Side-chain replacements in a minibinder against an anti-sigma F factor antagonist

The site on this Oscillospiraceae anti-sigma F factor antagonist posed a mixed chemical problem. An edge strand offered backbone hydrogen bonds, while the helix beside it set nonpolar side chains among charged ones. A binder had to cover the greasy surface without stranding polar groups away from water.

Target sequence: MEISVLIKNKTLIVSLTGELDHHSAKEVKDMVEEVIKNRGVKNLIFDFSKLSFMDSSGIGVVIGRYKLITAMGGNVAIVSCSRNIDRLLKMSGITKLIATYDSLKGALKTIQEEIS

Starting binder, 65 residues: SYLDNPNEPAVLVKMVRKGKRYRFTFEANPAAPRSALVMLIRAVLGRTPLSKEEQERIIRKALAQ

Backbone model:
């Protein structure tokens, strides 16, 4: 399991390599929440471009952080480049709530333009 | 990459966990204040089983690079 946390302006980018499941979901949730609380983060990007698997625990992490960020007036985006993750995001209903992008560059461009 | 723009503050912490072992990578561009890097490192380390003393040692090492 690899977790990369990048802060650029007021945007937090969380990049995950491996699996986001019931074994890792609490660790990811707690770490992301701690960063949001301590730095005045406004926007959040989940970078799933290297994620190999996600289950309902992982879906819960995404939705919970979406609710937290939007309650603070911020925006959330997801980066995904795999058919399996894209399908899970669609079937879970996440894509109705959260915009998805095929690159981090694209997600950053859109989410940064909404901060004016 | 995303740290290349010297006019936009950026801080990165990477954590790789293999079993009970942890490896950390810390990066900040010149625009980022050291307090921003320290805060992010503390947030990441605080969610590990590492002792407070080991966490402070890692922070000191990161700031020395």
């Amino acid at each position: 399991m690899e977790i990369s946390v990048l802060i650029k302006n007021k945007t937090l980018i969380v990049s995950l390599t491996g699996e986001l499941d019931h074994h890792s979901a609490k660790e990811v949730k707690d770490m992301v929440e701690e960063v949001i609380k301590n730095r005045g983060v406004k926007n959040l990007i989940f970078d799933f471009s290297k994620l190999s698997f996600m289950d309902s625990s992982g879906i819960g992490v995404v939705i919970g952080r979406y609710k937290l960020i939007t309650a603070m007036g911020g925006n959330v985006a997801i980066v995904s480049c795999s058919r399996n993750i894209d399908r899970l995001l669609k079937m879970s209903g996440i894509t109705k709530l959260i915009a998805t992008y095929d690159s981090l560059k694209g997600a950053l461009k859109t989410i940064q333009e909404e901060i004016s | 990459s995303y740290l290349d723009n010297p006019n936009e503050p950026a801080v990165l912490v990477k954590m790789v966990r293999k079993g009970k072992r942890y490896r950390f990578t810390f990066e900040a561009n010149p625009a980022a204040p050291r307090s921003a890097l320290v805060m992010l490192i503390r947030a990441v380390l605080g969610r590990t089983p590492l002792s407070k003393e080991e966490q402070e040692r890692i922070i000191r090492k990161a700031l020395a690079q």

The binder's first strand paired with target residues M1 to I7, and its first helix lay along the target helix bearing M31. Every structure and effect described here was predicted, and none was measured. Each step made replacements in the parent sequence, meaning the best binder up to that point, and was compared with it.

Step 1. R went to Q at position 47 in the first helix, and K to E at position 61 in the second. R47 had lain against target D30 and M31 and formed a salt bridge with E34; K61 had no lasting target contact. This variant outperformed the parent sequence in predicted binding, and both replacements were carried forward. Q47 still reached D30 and M31 but gave up the salt bridge, and E61 stayed off the interface. The contacts did not explain the gain, and neither replacement could be credited alone.

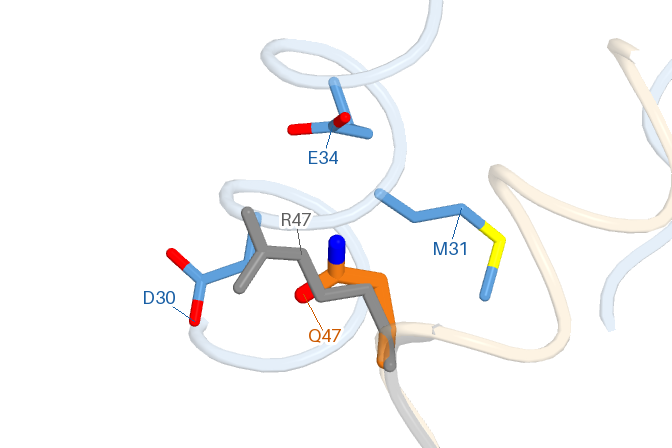
R to Q at position 47 beside target D30, M31 and E34, with the old side chain gray, the new one orange and target residues blue. Each close-up shows one of several predicted models, with close polar atoms joined by dashes; the text counts only contacts that most of the models share.

Step 2. V went to A at position 44, a first-helix residue that had rested on target M31. The model suggested that this left affinity far lower than before. A44 still touched M31, but binder M15 no longer did. Removing valine's two methyl groups probably loosened the nonpolar packing where the binder's helix and strand met the target.

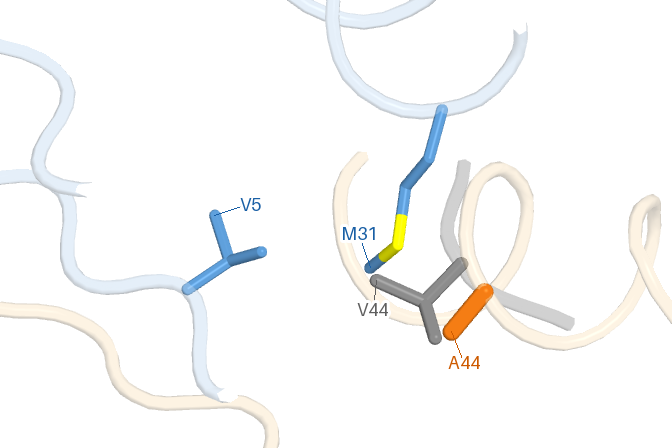
V to A at position 44, with target V5 and M31.

Step 3. K went to M at position 14 in the pairing strand, and Q to F at position 47. K14 had formed a salt bridge with target E2, and Q47 had touched D30 and M31. Predicted engagement of the target waned sharply. The complex could not be modelled reliably, so no new contacts could be read. The lost charge near E2 or a bulky ring beside acidic residues might have been responsible.

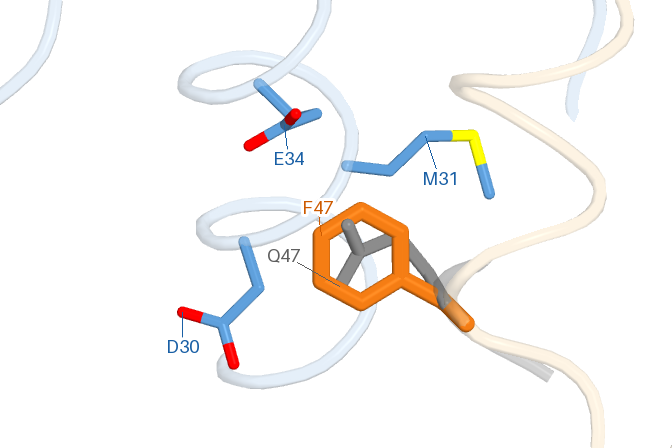
Q to F at position 47, with target D30, M31 and E34.

Step 4. Y went to M at position 2 in the opening loop, and Y to A at position 22 in the second strand. Y2 had covered target L6, L104 and L108, while Y22 had only grazed E27. Relative to the parent sequence, computed binding deteriorated greatly. M2 reached the same leucines, and A22 had no persistent target contact, so the contacts revealed little. A flexible chain may have covered the leucines less well than a ring, or the binder's fold may have needed Y22.

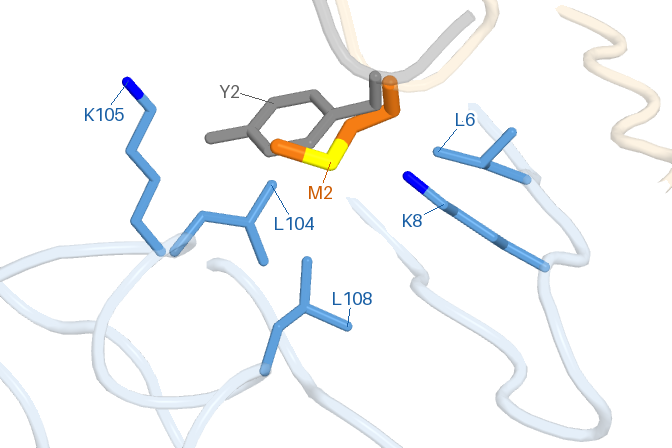
Y to M at position 2, with target L6, K8, L104, K105 and L108.

Step 5. P went to A at loop position 9, and L to G at position 40 in the first helix. P9 had brushed target I7, K8 and N9, whereas L40 had nestled against V5, I7 and V35. The pair was predicted to weaken binding severely. A9 gained a backbone hydrogen bond with N9, but G40 only skimmed I7, and binder M15 lost target M31. Glycine, which leaves a cavity and destabilizes helices, was the likelier cause, though it was not tested alone.

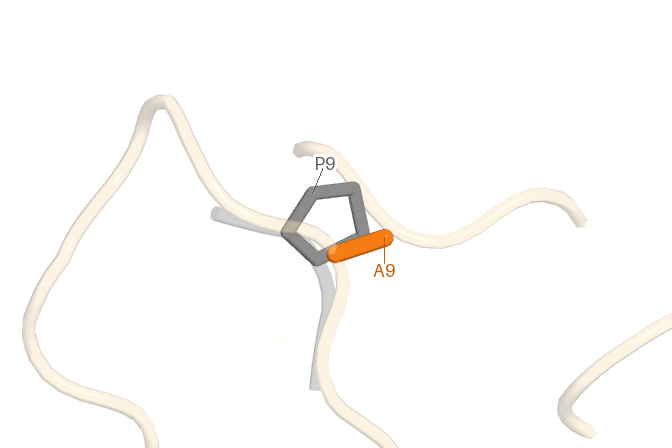
P to A at position 9, with no target residue close enough to draw.

Step 6. V went to F at position 11 and K to Y at position 14, both in the pairing strand. V11 had met target I7 through backbone hydrogen bonding and side-chain contact, and K14 had paired with E2. With these replacements applied, expected binding went far down. No dependable arrangement of the complex emerged. The ring at 11 may have crowded I7, and position 14 had again lost its positive charge.

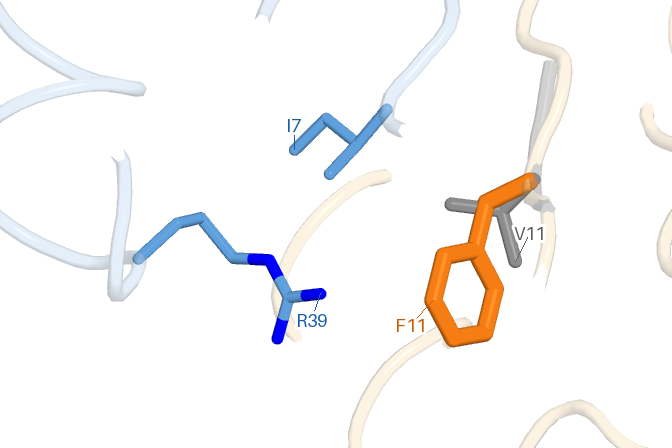
V to F at position 11, with target I7 and R39.

Step 7. M went to F at position 15 and R to P at position 17, further along that strand. M15 had hydrogen-bonded to the backbone of target I3 and touched I3 and M31; R17 had bonded to the M1 backbone and formed a salt bridge with E27. This binder badly underperformed the parent sequence in predicted binding. Its placement on the target was uncertain. Proline lacks both an amide hydrogen and a charge, so it plausibly undid this end of the pairing, although F15 could also have clashed.

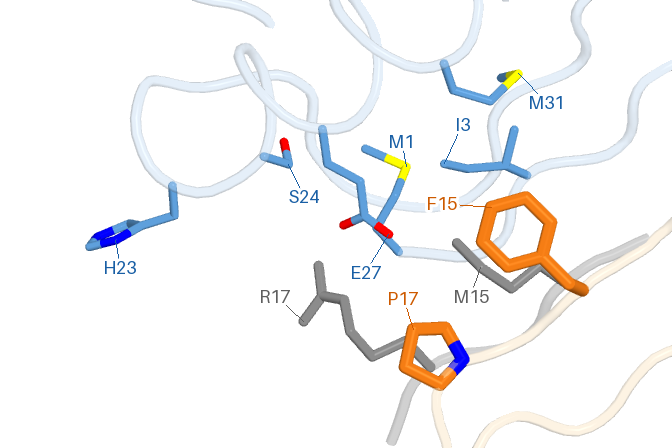
M to F at position 15 and R to P at position 17, with target M1, I3, H23, S24, E27 and M31.

Step 8. E went to P at position 8, in the loop before the pairing strand. E8 had formed a salt bridge with target K8 and a hydrogen bond with N9. The model put affinity far below that of the parent sequence. It gave no trustworthy binding geometry. Proline's constrained backbone may have bent the loop out of a shape needed for docking.

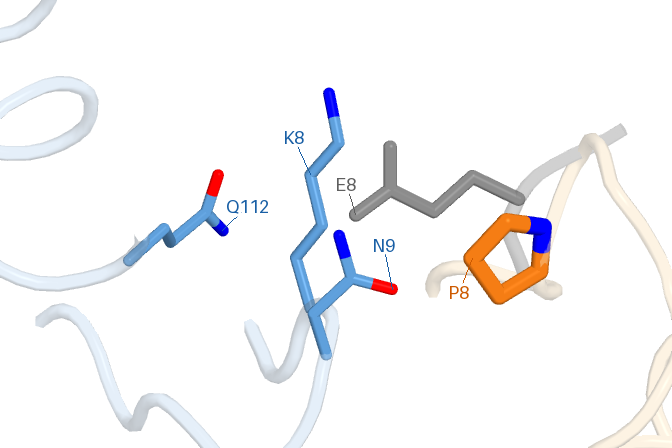
E to P at position 8, with target K8, N9 and Q112.

Step 9. N went to T at loop position 29, and A to E at position 36 in the first helix. N29 had made no stable target contact, and A36 had just reached target R39. Modelled engagement intensified, and both replacements entered the parent sequence. E36 lay against R39 and formed a salt bridge with it, T29 remained off the interface, and binder Y2 gained a hydrogen bond involving the backbone with target K8. The new charge pair was the likely benefit, but an effect of T29 was not excluded.

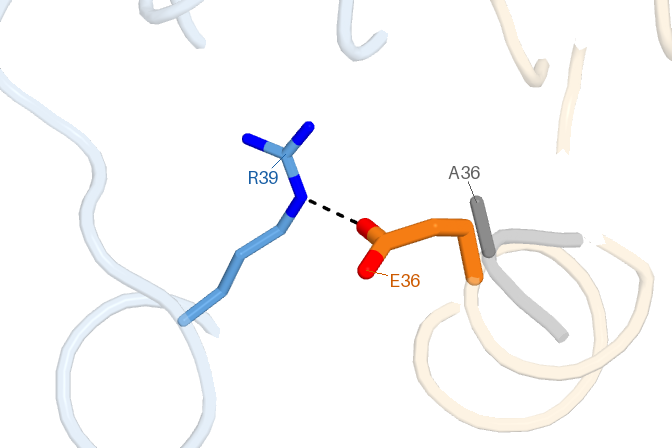
A to E at position 36, with target R39.

Step 10. A went to I at position 43, where the first-helix alanine had touched target E34. Computed binding improved, and the replacement was kept. I43 spanned target M31, E34 and V35, although binder Q47 lost contact with D30. The larger branched side chain appeared to fill space between the two helices that alanine had left open.

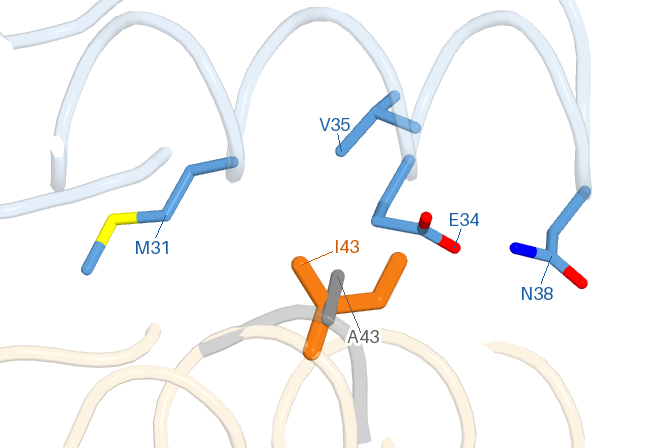
A to I at position 43, with target M31, E34, V35 and N38.

Step 11. E went to I at position 8, and K to R at position 14. E8 had held its salt bridge with target K8, and K14 now lay against E2 and S4. The pair was predicted to leave binding about unchanged and was not adopted. I8 touched K8 without a charge pair, while R14 formed a salt bridge with E2 and a hydrogen bond with S4. Either both were tolerated or their effects cancelled, which suggested that proline's effect in step 8 went beyond the lost charge.

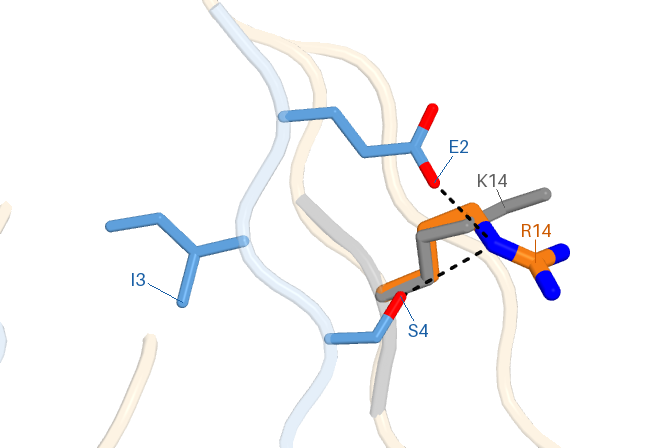
K to R at position 14, with target E2, I3 and S4.

Step 12. I went back to A at position 43, and Q back to R at position 47. I43 had covered target M31, E34 and V35, and Q47 had touched E27 and M31. With both reversions, predicted binding fell steeply. A43 lost M31, and binder V44 lost target V5. R47 formed a salt bridge with D30, which apparently did not compensate for the thinner nonpolar packing.

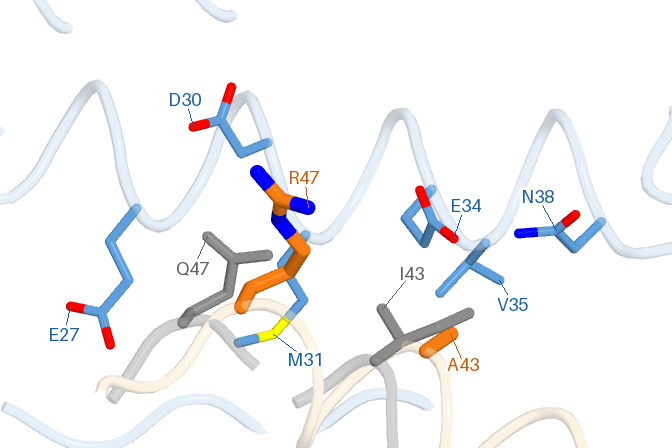
Q to R at position 47 and I to A at position 43, with target E27, D30, M31, E34, V35 and N38.

Step 13. A went to V at position 10, at the start of the pairing strand, and Q to N at position 47. A10 had rested on target K8, and Q47 on E27 and M31. This variant trailed the parent sequence in predicted binding. V10 added target L6, and N47 touched D30 and M31 and hydrogen-bonded to E34, while binder V44 lost target V5. The helix may have shifted, and asparagine suits helices less well than glutamine, but the cause was unresolved.

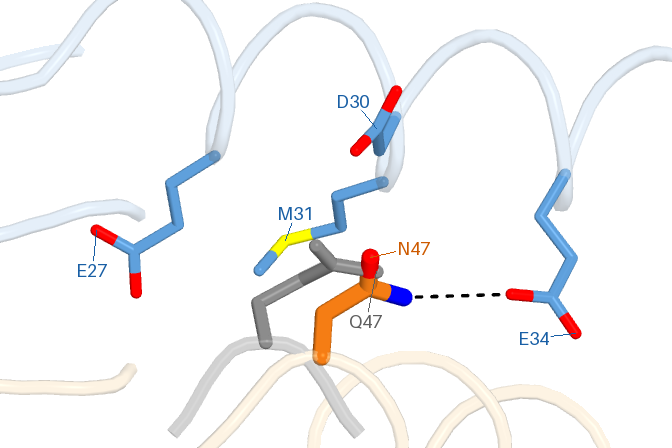
Q to N at position 47, with target E27, D30, M31 and E34.

Step 14. M went to S at position 15, and R to I at position 17. Besides their backbone bonds, M15 had lain against target I3, and R17 had touched M1 and paired with E27. The model suggested a much lower affinity. Both backbone bonds survived, but those side-chain contacts vanished, and binder I43 and V44 lost target M31 and V5, respectively. Strand pairing alone seemed insufficient at this end.

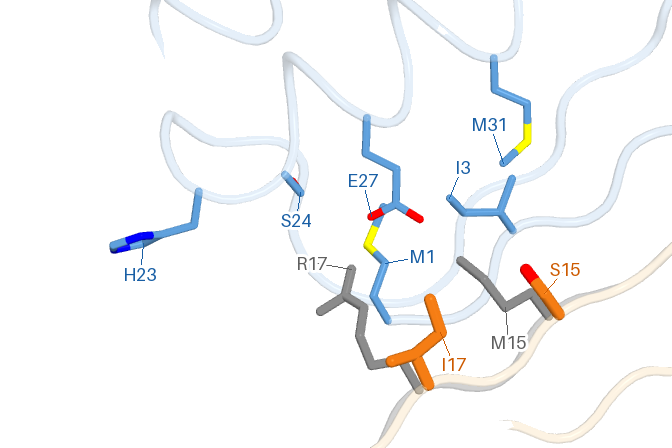
M to S at position 15 and R to I at position 17, with target M1, I3, H23, S24, E27 and M31.

Step 15. V went to Y at strand position 13, and M to Y at helix position 39. V13 had bonded to the backbone of target V5, and binder M39 had lain across target N38 and R39. Predicted engagement waned greatly. Y13 kept the backbone bond and pressed against V5 and M31, while Y39 retained only R39. Binder L40 lost V5 and I43 lost M31, suggesting that the ring at 13 had displaced them.

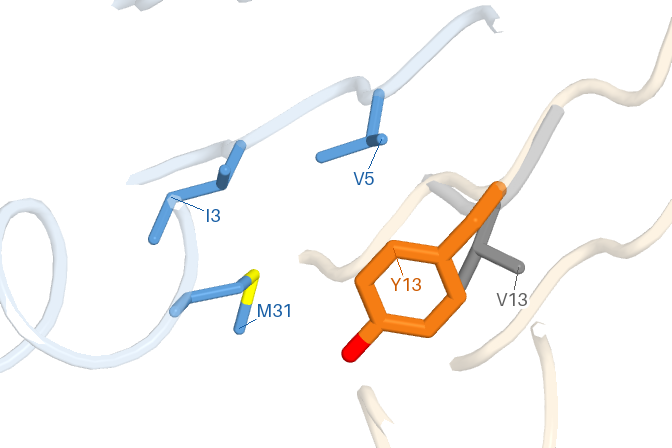
V to Y at position 13, with target I3, V5 and M31.

Step 16. M went to R at position 15, and I to A at position 43. M15 had touched target I3, and I43 had covered M31, E34 and V35. Computed binding deteriorated. R15 kept its backbone bond and formed a salt bridge with target E27, but lost side-chain contact with I3; binder R17 lost its backbone bond to M1, and A43 reached only E34. The strand end may have frayed, though A43 alone could have accounted for the decline.

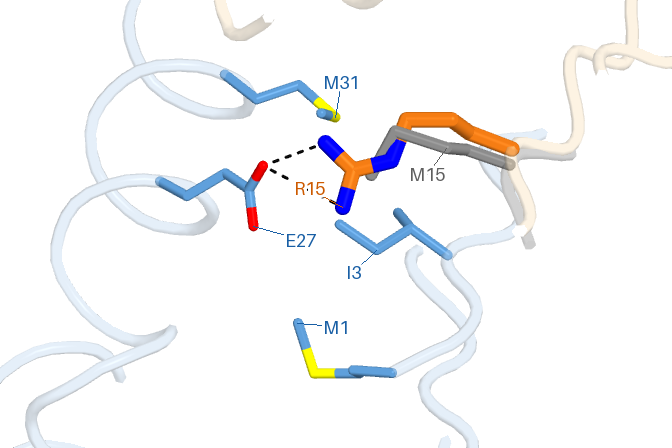
M to R at position 15, with target M1, I3, E27 and M31.

Step 17. L went to Y at strand position 12, and E back to A at position 36. L12 had rested on target L6, and E36 had paired with target R39. The replacements were predicted to weaken binding. Y12 kept L6 and added a hydrogen bond to S4, whereas A36 scarcely reached R39. Loss of the salt bridge was a plausible cause, consistent with step 9.

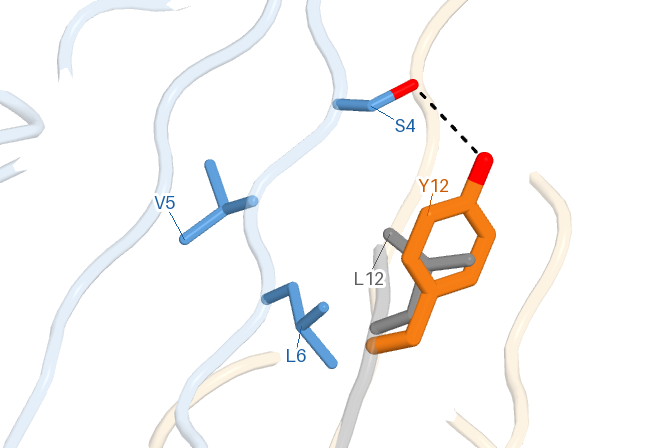
L to Y at position 12, with target S4, V5 and L6.

Step 18. L again went to Y at position 12, this time with I to A at position 43. L12 had touched target L6, and I43 had covered M31, E34 and V35. With this pair applied, expected binding went down. Y12 again met L6 and bonded to S4, while A43 retained only E34. The smaller side chain at 43 probably contributed; Y12 never appeared without a reversion, so its own effect remained unknown.

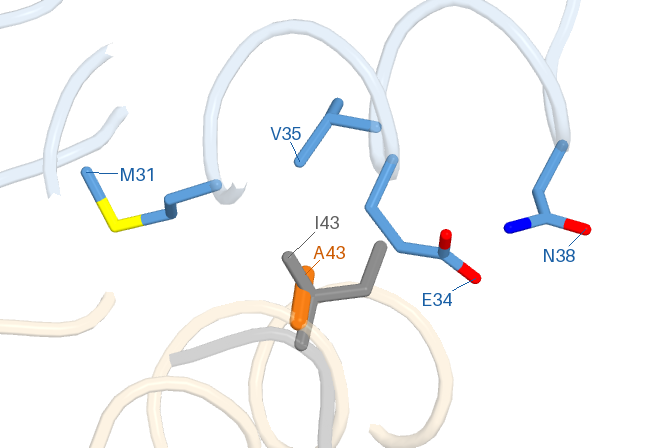
I to A at position 43, with target M31, E34, V35 and N38.

The best binder came from step 10 and differed from the start by T29, E36, I43, Q47 and E61. Its interface was modelled with confidence, and its predicted binding far exceeded that of the starting design.

Final sequence: SYLDNPNEPAVLVKMVRKGKRYRFTFEATPAAPRSELVMLIRIVLGQTPLSKEEQERIIREALAQ

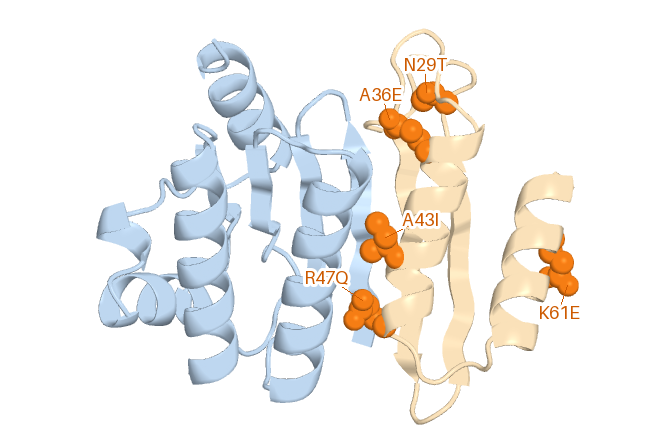
The final complex, with the target pale blue, the binder pale orange and side chains that differ from the start as orange spheres.

The predictions favored a binder strand paired to target I7, V5, I3 and M1 through positions 11, 13, 15 and 17, with compact valines at 11 and 13, methionine against I3, and arginine reaching E27. Beside it they favored aliphatic binder residues L40, I43 and V44 over target V5, I7, M31 and V35. The evidence was cleanest at 43 and 44, where single replacements showed alanine to be the poorer choice. Less certainly, since these changed only alongside other positions, they favored an acid at 36 facing target R39, a base at 14 near target E2, glutamine at 47, and tyrosine at 2 over the target's leucines.

The predictions disfavored proline at 8 and shrinking the nonpolar side chains between the helices. Variants with proline at 17 or aromatic rings at 11, 13, 14, 15 or 47 also fared poorly, though always with a second replacement. Extra salt bridges did not make up for lost nonpolar packing in the models.